User: The target is bacterial small ribosomal subunit protein bS20: MPIIKSAIKRVRVEARRQKRNTITKNRYKELVKEFTALIGNGKTDEAAKLFPIVQKSLDMAVKKNLLHKNNVARKKSSLAKMLGNKPAANTETKPAAKKAPAKKEA
The starting antibody Fv is: VH: QVQLVQSGAELKKPGSSVKVSCKASGYTLTDSYINWVKQAPGQGLEWIGRILFVASSAHYNQDFKDKATLTVDKSTNTAYMELSSLRSEDTAVYYCARGWYNDYNDWGQGTLVTVSS VL: DIQMTQSPSTLSASVGDRVTITCKASENVDYFLSWYQQKPGKAPKLLIYGIDDLETGVPSRFSGSGSGTDFTLTISSLQPDDFATYYCGQDYKTPVTFGQGTKVEVK

The predicted pose of the binder on its target:
């Protein structure tokens, strides 16, 4: 069979690609999980410090064709809104205080 | 290359606490997990927990949840593990290790904590 | 918790021997399997990550193989520097767990 060597090469290339993809996927999933847990626990300052790292991990997933760029753009926007939605605070004298500039309230 | 330098050996009495430091030099730990590992005398390795440095978010082995507290000080590039209510079975060498998941490529030299009455 | 079981617990070997250590996980750990070497009084040293990737500076006589739940560390020709205790570890699910260790000692 004249294709045995090329079939072995394709199997090795696919195995290495799947390993890389698994590592990339687990990294961005864990970082998103860390981020959403910080938000849910009211630790928005810590979440804001983590956010650039979350964004980079999602962009790497796009680069490796694990996620579509439009899906990542929507996900980043959703995560950014979580930073803008502070837990309720006294609104009586809170005249213009804002969260970090890259975030919006929902 | 990251170097992790741990604080020196501690001799403690039962019921006291100890805080072990793990300082990185030549590199910031910003996007790193710092893991903590216990090795009792003549025994294997037991994972205590880890902390994501940038976020100060700690995750614990359930067996250590009431024993260990993990913190970081970003200004000094240092991670800490505090062990409370020390008992003789807490006598061990404690390691810090930097790495994501299955890639613990930098280890501190270890800190011997001896608990004796 | 994922239990990691190494065999053998102790192995006597001579310089030049081919050494094989096995590690079994109680459930699939995907690619999140590593091997560590530890000498007395020293911290563990990463040898292999991701089942079969050699860490920088590790001699090519070390190799890893396996998949799913069954993994192997091989030293193709044992050297004097290789007498040590070896651990596998998984970080697929927390808590991170290690095998009980395999001591490779002089025959």
């Amino acid at each position: 069979m004249p294709i045995i060597k090329s079939a072995i090469k394709r199997v090795r290339v696919e195995a290495r690609r799947q390993k890389r993809n698994t590592i990339t996927k687990n990294r961005y999933k864990e970082l998103v999980k860390e981020f959403t847990a910080l938000i849910g626990n009211g630790k928005t300052d810590e979440a804001a410090k983590l956010f650039p790292i979350v964004q980079k991990s999602l962009d790497m997933a796009v680069k490796k064709n694990l996620l579509h760029k439009n899906n990542v753009a929507r996900k980043k926007s959703s995560l950014a809104k979580m930073l803008g939605n502070k837990p309720a605070a006294n609104t009586e004298t809170k005249p213009a205080a804002k969260k970090a500039p890259a975030k919006k309230e929902a | 290359q990251v170097q992790l330098v741990q604080s020196g050996a501690e001799l403690k009495k039962p019921g006291s606490s100890v805080k072990v430091s793990c300082k990185a030099s030549g590199y910031t730990l910003t996007d790193s997990y710092i893991n903590w590992v216990k090795q009792a005398p003549g025994q294997g390795l037991e994972w205590i927990g880890r902390i994501l440095f940038v976020a100060s978010s700690a995750h614990y082995n359930q067996d250590f949840k009431d024993k260990a507290t993990l913190t970081v000080d970003k200004s000094t590039n240092t991670a800490y593990m505090e062990l409370s209510s020390l008992r003789s079975e807490d006598t061990a060498v404690y390691y810090c290790a930097r790495g994501w998941y299955n890639d613990y490529n930098d280890w501190g030299q270890g800190t011997l904590v001896t608990v004796s009455s | 918790d994922i239990q990691m079981t190494q065999s053998p617990s102790t192995l006597s070997a001579s310089v030049g021997d081919r050494v094989t250590i096995t590690c079994k996980a109680s459930e699939n750990v995907d690619y999140f399997l590593s091997w560590y070497q530890q000498k007395p009084g020293k911290a563990p040293k990463l040898l292999i990550y991701g089942i079969d990737d050699l860490e920088t500076g590790v001699p090519s006589r070390f190799s890893g193989s396996g998949s799913g739940t069954d993994f192997t560390l091989t030293i193709s020709s044992l050297q004097p520097d290789d007498f040590a205790t070896y651990y596998c570890g998984q970080d697929y699910k927390t808590p991170v767990t290690f095998g009980q260790g395999t001591k490779v000692e002089v025959k």
Where does it sit?

Model: Along the target's helices. VH Tyr33, Ser57 and His59 hydrogen-bond to target Glu34, while VH Leu52 and Val54 cover target Leu50 and Ile53. CDR-H3 meets target Arg27, Glu30 and Leu31, and VL gathers around target Lys19 and Thr22. Numbering is sequential along each chain, with no antibody scheme. All structures and outcomes here are computed predictions about the interface, not measurements.

User: Would VH p.Thr30Ser with p.Leu52Ala tighten or loosen the predicted grip?

Model: Loosen it greatly. VH Thr30 only grazes target Ile53, but VH Leu52 rests against target Glu34 and Leu50. Alanine may leave a hollow there, though this candidate cannot be placed reliably enough to tell.

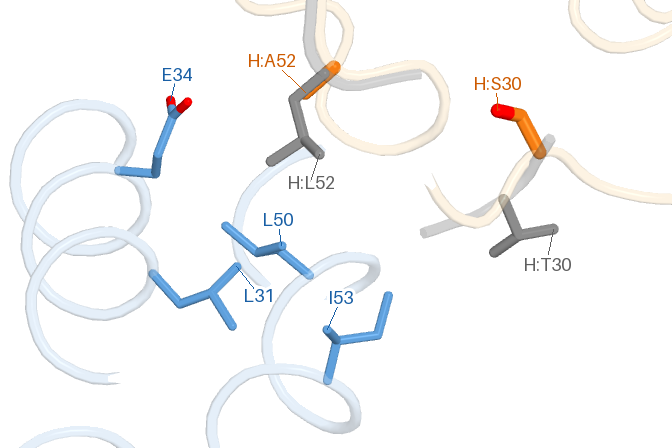
VH p.Leu52Ala and p.Thr30Ser are overlaid on the earlier pose, old side chains gray and new ones orange, with target Leu31, Glu34, Leu50 and Ile53 in blue. Here and below, any dashes link polar atoms that lie close in one sampled model; the description keeps to bonds found in a majority of the models.

User: What's the binding outcome of VH p.Asp31Glu with p.Asn102Thr?

Model: A predicted improvement, making this the current lead. In CDR-H1, VH Glu31 keeps the packing on target Ile53 and adds salt bridges to target Arg27 and Lys56, plausibly through its longer reach. VH residue 102 has no stable contact either way. The pose moves, parting VH Tyr101 from target Glu30 and VL Phe32 from target Ile23.

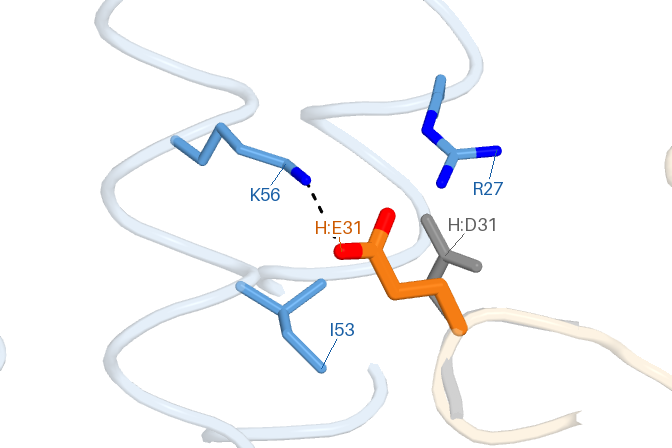
VH p.Asp31Glu is shown with target Arg27, Ile53 and Lys56, the old binder superimposed on the new pose.

User: With VL p.Asp30Lys and p.Glu55Gln, would you expect a stronger or weaker binder?

Model: Stronger, as modelled, and both mutations carry forward. VL residue 30 loses a faint touch on target Thr22, neither new side chain holds a contact, and VL Phe32 regains target Ile23. Those contacts do not clearly explain the gain.

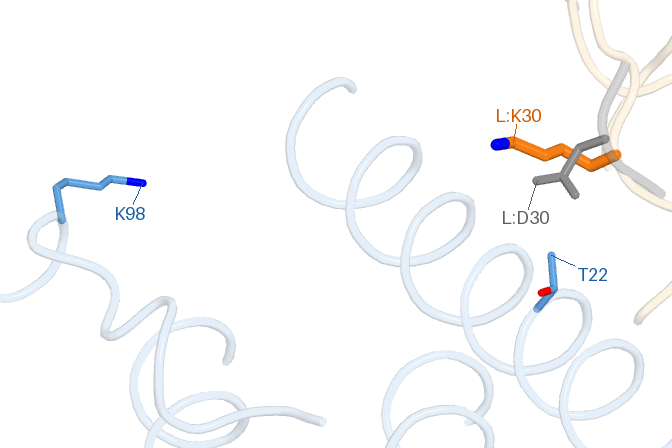
VL p.Asp30Lys is shown with target Thr22 and Lys98.

User: Would VL p.Gly50Asp with p.Asp53Gly tighten or loosen the grip?

Model: Loosen it sharply, by prediction. In the current lead, both CDR-L2 positions hold target Lys19, VL Gly50 by a backbone hydrogen bond and VL Asp53 by a salt bridge. The candidate has no dependable pose, suggesting that the acid cannot simply be moved within the loop.

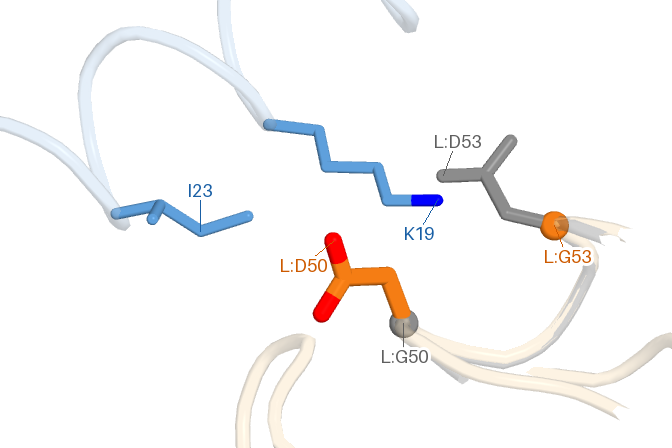
VL p.Gly50Asp and p.Asp53Gly are overlaid on the earlier pose beside target Lys19 and Ile23.

User: What happens to binding with VH p.Tyr101Thr and VL p.Asp53Met?

Model: A large predicted reduction. VH Tyr101 lies against target Asn26 and hydrogen-bonds to its backbone, whereas threonine merely brushes target Ile23. VL Met53 trades the salt bridge with target Lys19 for packing on target Arg16, and VL Gly50 loses its hydrogen bond too. Either mutation could be responsible.

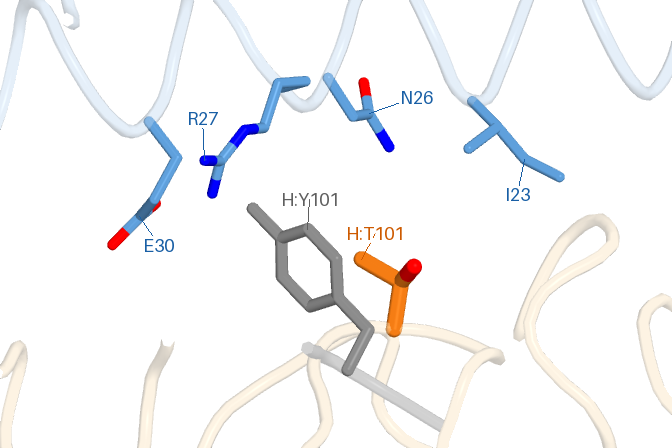
VH p.Tyr101Thr is shown with target Ile23, Asn26, Arg27 and Glu30.

User: Would VH p.Leu52Asn with VL p.Phe32Tyr make a stronger or weaker binder?

Model: Much weaker, the prediction says. VH Leu52 normally meets target Glu34 and Leu50, and VL Phe32 covers target Thr22, Ile23 and Asn26. Both mutations add polar groups that may be costly to bury, but the new arrangement is too uncertain to confirm this.

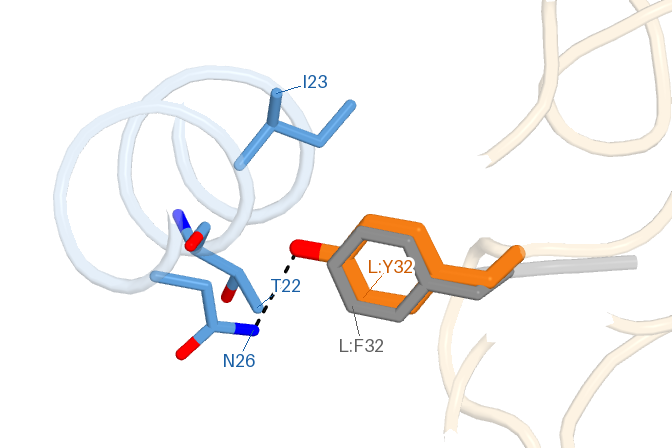
VL p.Phe32Tyr is shown with target Thr22, Ile23 and Asn26.

User: Would VH p.Gly99Asp with p.Tyr101Phe tighten or loosen the modelled grip?

Model: Tighten it, and this becomes the current lead. Without the hydroxyl, VH residue 101 leaves target Asn26 and settles against target Arg27, Glu30 and Leu31. VH Trp100 swaps target Arg27 for Ile53, while VH Asp103 gains a salt bridge to that arginine. CDR-H3 seems better seated on the nonpolar surface. VH residue 99 has no lasting contact before or after, but aspartate could shape the loop, so the credit belongs to the pair.

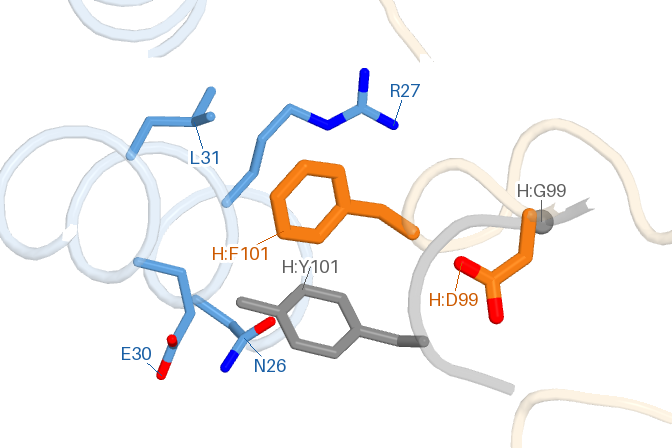
VH p.Tyr101Phe and p.Gly99Asp are shown with target Asn26, Arg27, Glu30 and Leu31.

User: What's the binding outcome of VH p.Phe101Lys with VL p.Asp91Glu?

Model: A computed reduction. VH Lys101 keeps none of the ring's contacts, and VL residue 91 stays unengaged. As the pose moves, VH Trp100 loses its packing and VH Asp103 its salt bridge. New contacts, including a salt bridge from VH Arg50 to target Glu30, apparently cannot compensate.

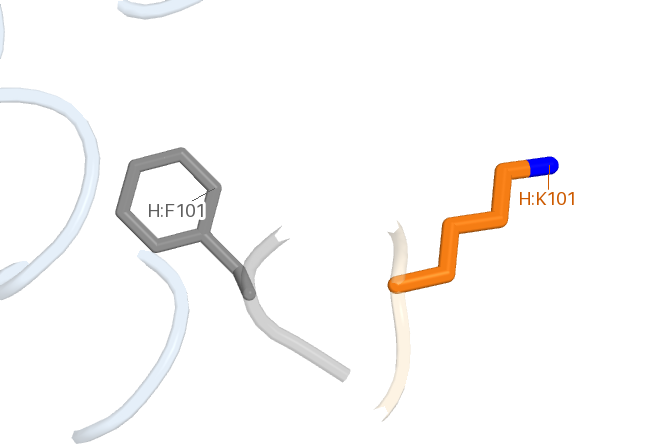
VH p.Phe101Lys is shown with the old binder on the new pose and no target residue near enough to draw.

User: With VH p.Trp100Gln and p.Phe101Met, would you call the binder stronger or weaker?

Model: Weaker, as predicted. VH Gln100 gives up tryptophan's hold on target Leu31 and Ile53, and VH Met101 retains only target Arg27. In the altered pose, that arginine pairs with VH Glu31 instead of VH Asp103. Flexible chains seem poor substitutes for two broad rings.

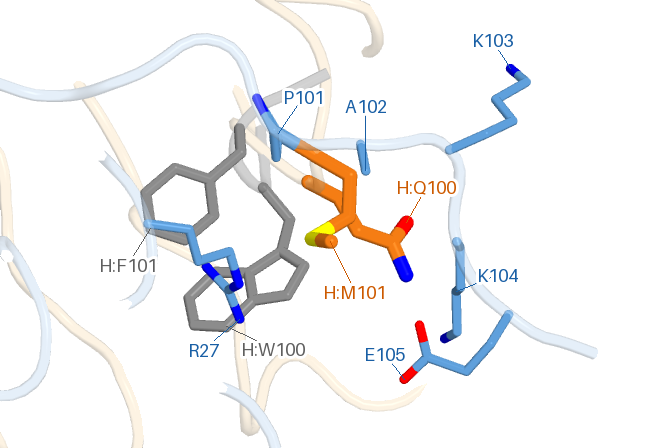
VH p.Trp100Gln and p.Phe101Met are shown with target Arg27 and Pro101 through Glu105, the old binder superimposed on the new pose.

User: Would VH p.Val54Ile with VL p.Tyr31Trp tighten or loosen the grip?

Model: Neither, likely; predicted binding is comparable, so the current lead stays. Although the pose moves, VH residue 54 still meets target Lys49 and Ile53, and VL residue 31 still meets target Lys19 and Thr22. Both sites appear to accept a larger side chain of similar character.

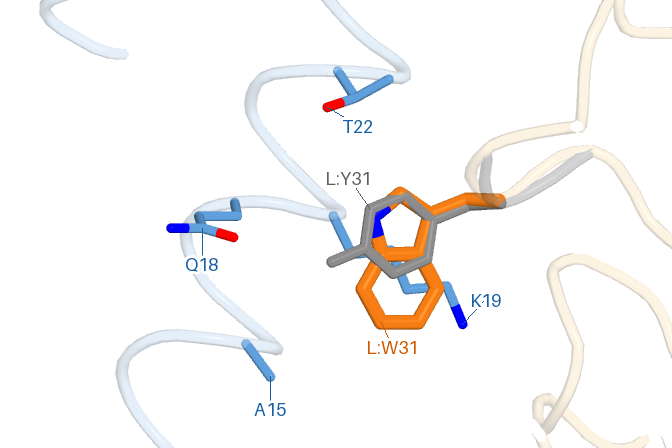
VL p.Tyr31Trp is shown with target Ala15, Gln18, Lys19 and Thr22, the old binder superimposed on the new pose.

User: How does binding respond to VH p.His59Leu with p.Phe101Arg?

Model: With a large predicted reduction. Leucine cannot make histidine's hydrogen bond to target Glu34, and arginine loses the ring's packing. The pose changes, leaving VH Leu59 against target Ala97 and Lys98 and VH Arg101 skimming the target's C-terminus. VH Leu52 and Trp100 also lose contacts, suggesting broad disruption.

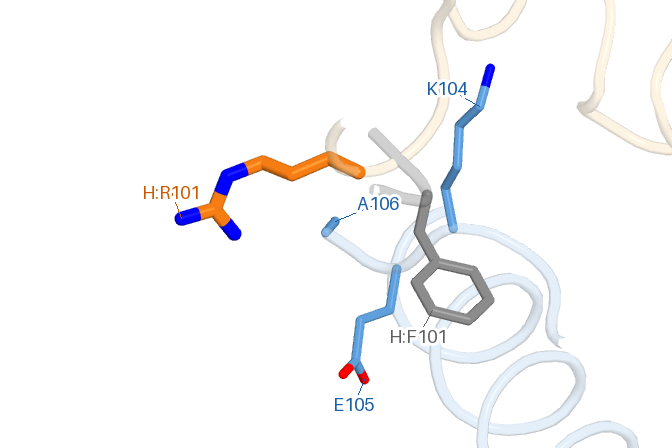
VH p.Phe101Arg is shown with target Lys104, Glu105 and Ala106, the old binder superimposed on the new pose.

User: Would VH p.Leu52Tyr with VL p.Gly50Arg give a stronger or weaker binder?

Model: Far weaker, as computed. VH Tyr52 keeps leucine's partners and adds target Leu31. VL Arg50 keeps the backbone hydrogen bond and lies against target Lys19 and Ile23, but brings its positive charge near target Arg27. The pose shifts, and repulsion or crowding may outweigh the added packing.

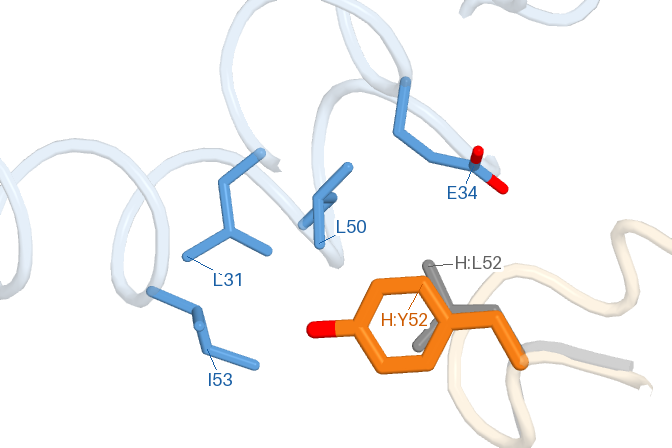
VH p.Leu52Tyr is shown with target Leu31, Glu34, Leu50 and Ile53.

User: Would VH p.Trp100Leu with p.Asp103Trp tighten or loosen the predicted grip?

Model: Loosen it. VH Leu100 exchanges packing on target Leu31 and Ile53 for a backbone hydrogen bond to target Arg27. VH Trp103 reaches target Ile23 but forfeits the salt bridge to that arginine. VH Glu31 takes over the pairing in a shifted pose, seemingly without covering the losses.

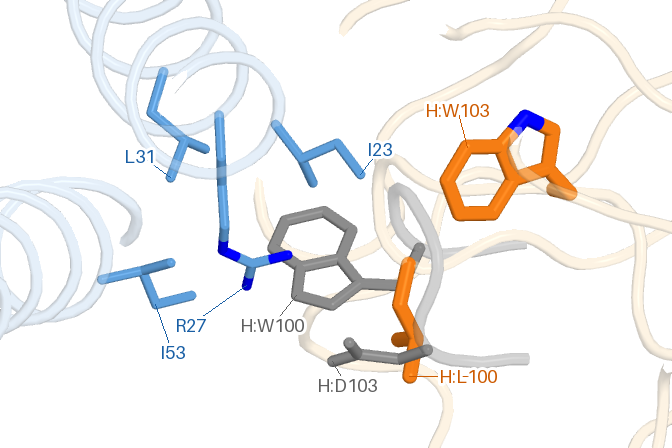
VH p.Trp100Leu and p.Asp103Trp are shown with target Ile23, Arg27, Leu31 and Ile53.

User: What's the binding outcome of VH p.Phe101Gln with VL p.Asp52Met?

Model: A steep reduction is expected. VH Gln101 only skims the helix that phenylalanine presses against, and neutral VL Met52 turns a salt bridge with target Lys19 into a glancing touch. VH Trp100 also loses target Ile53, and VH Asp103 its salt bridge, so both chains probably contribute.

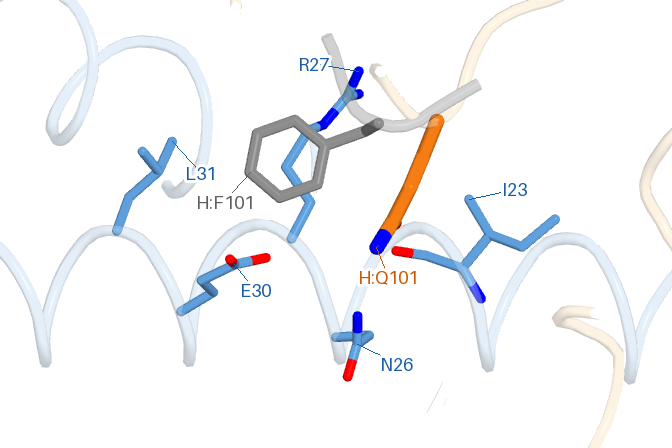
VH p.Phe101Gln is shown with target Ile23, Asn26, Arg27, Glu30 and Leu31.

User: If VH p.Ala55Gly and VL p.Tyr49Asp were made, would the binder be stronger or weaker?

Model: Much weaker, by prediction. VH Ala55 lightly touches target Leu38 and Glu46, and framework VL Tyr49 grazes target Lys19. Such slight contacts do not explain the drop, and the candidate yields no trustworthy pose.

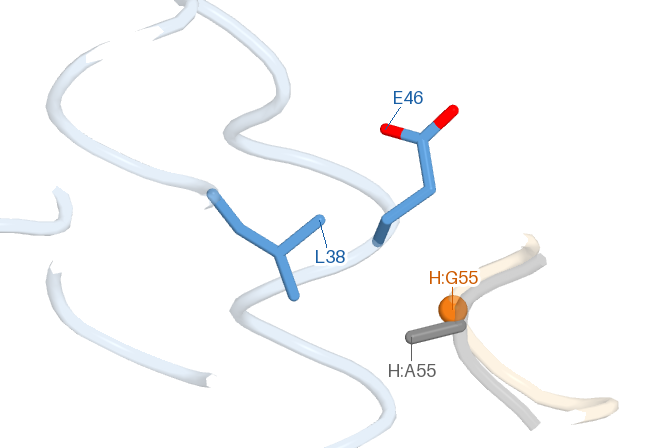
VH p.Ala55Gly is overlaid on the earlier pose beside target Leu38 and Glu46.

User: Would VH p.Phe101Gly with VL p.Tyr92Lys tighten or loosen the modelled grip?

Model: Loosen it. Glycine has no side chain to lay on target Arg27, Glu30 and Leu31, and VL residue 92 holds no contact in either form. The pose moves and VH Trp100 and Asp103 lose their partners, suggesting that the ring also supports its neighbours.

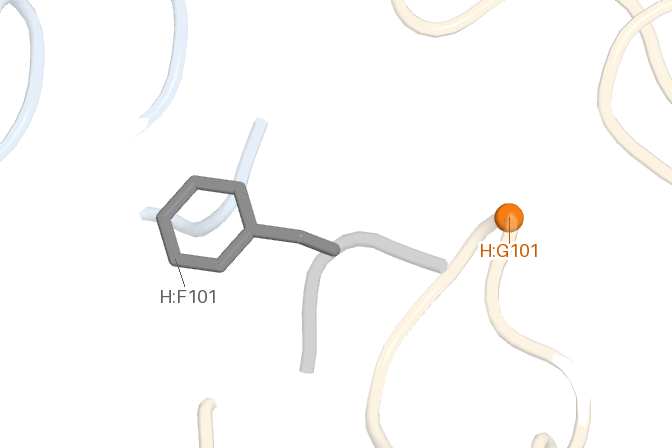
VH p.Phe101Gly is shown with the old binder on the new pose and no target residue near enough to draw.

User: Which design comes out best overall?

Model: The one carrying VH p.Asp31Glu, p.Gly99Asp, p.Tyr101Phe and p.Asn102Thr with VL p.Asp30Lys and p.Glu55Gln. It is predicted to bind far better than the start, with a confidently modelled interface.

Its sequence is: VH: QVQLVQSGAELKKPGSSVKVSCKASGYTLTESYINWVKQAPGQGLEWIGRILFVASSAHYNQDFKDKATLTVDKSTNTAYMELSSLRSEDTAVYYCARDWFTDYNDWGQGTLVTVSS VL: DIQMTQSPSTLSASVGDRVTITCKASENVKYFLSWYQQKPGKAPKLLIYGIDDLQTGVPSRFSGSGSGTDFTLTISSLQPDDFATYYCGQDYKTPVTFGQGTKVEVK

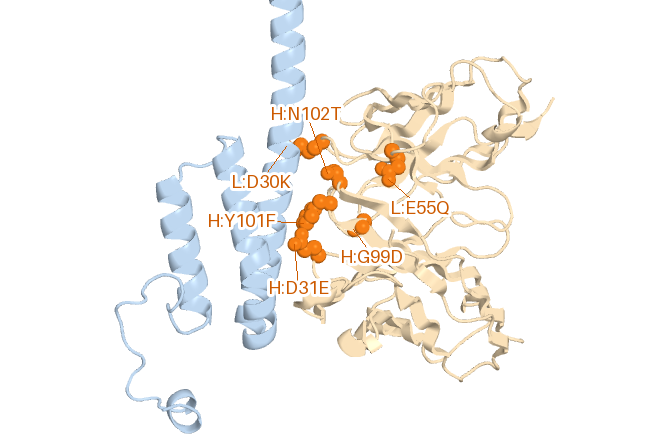
The whole final complex shows the target in pale blue and the binder in pale orange, with side chains changed from the start as orange spheres.

User: What does this target want from a binder?

Model: The predictions favor aromatic packing flanked by well-placed acids, though paired mutations make each residue's role an inference. In CDR-H3, they favor VH Trp100 on target Leu31 and Ile53, and VH Phe101 on target Arg27, Glu30 and Leu31. The acids meet basic partners: VH Glu31 pairs with target Lys56, VH Asp103 with target Arg27, and VL Asp52 and Asp53 with target Lys19, beside the small VL Gly50.

They also favor hydrogen-bond donors at VH 33, 57 and 59 around target Glu34, leucine at VH 52, and phenylalanine at VL 32. There is some latitude for valine or isoleucine at VH 54 and tyrosine or tryptophan at VL 31. They argue against removing the rings at VH 100 and 101, resizing VH Leu52 or making it polar, stripping the acids around target Lys19, and placing positive charge beside target Arg27.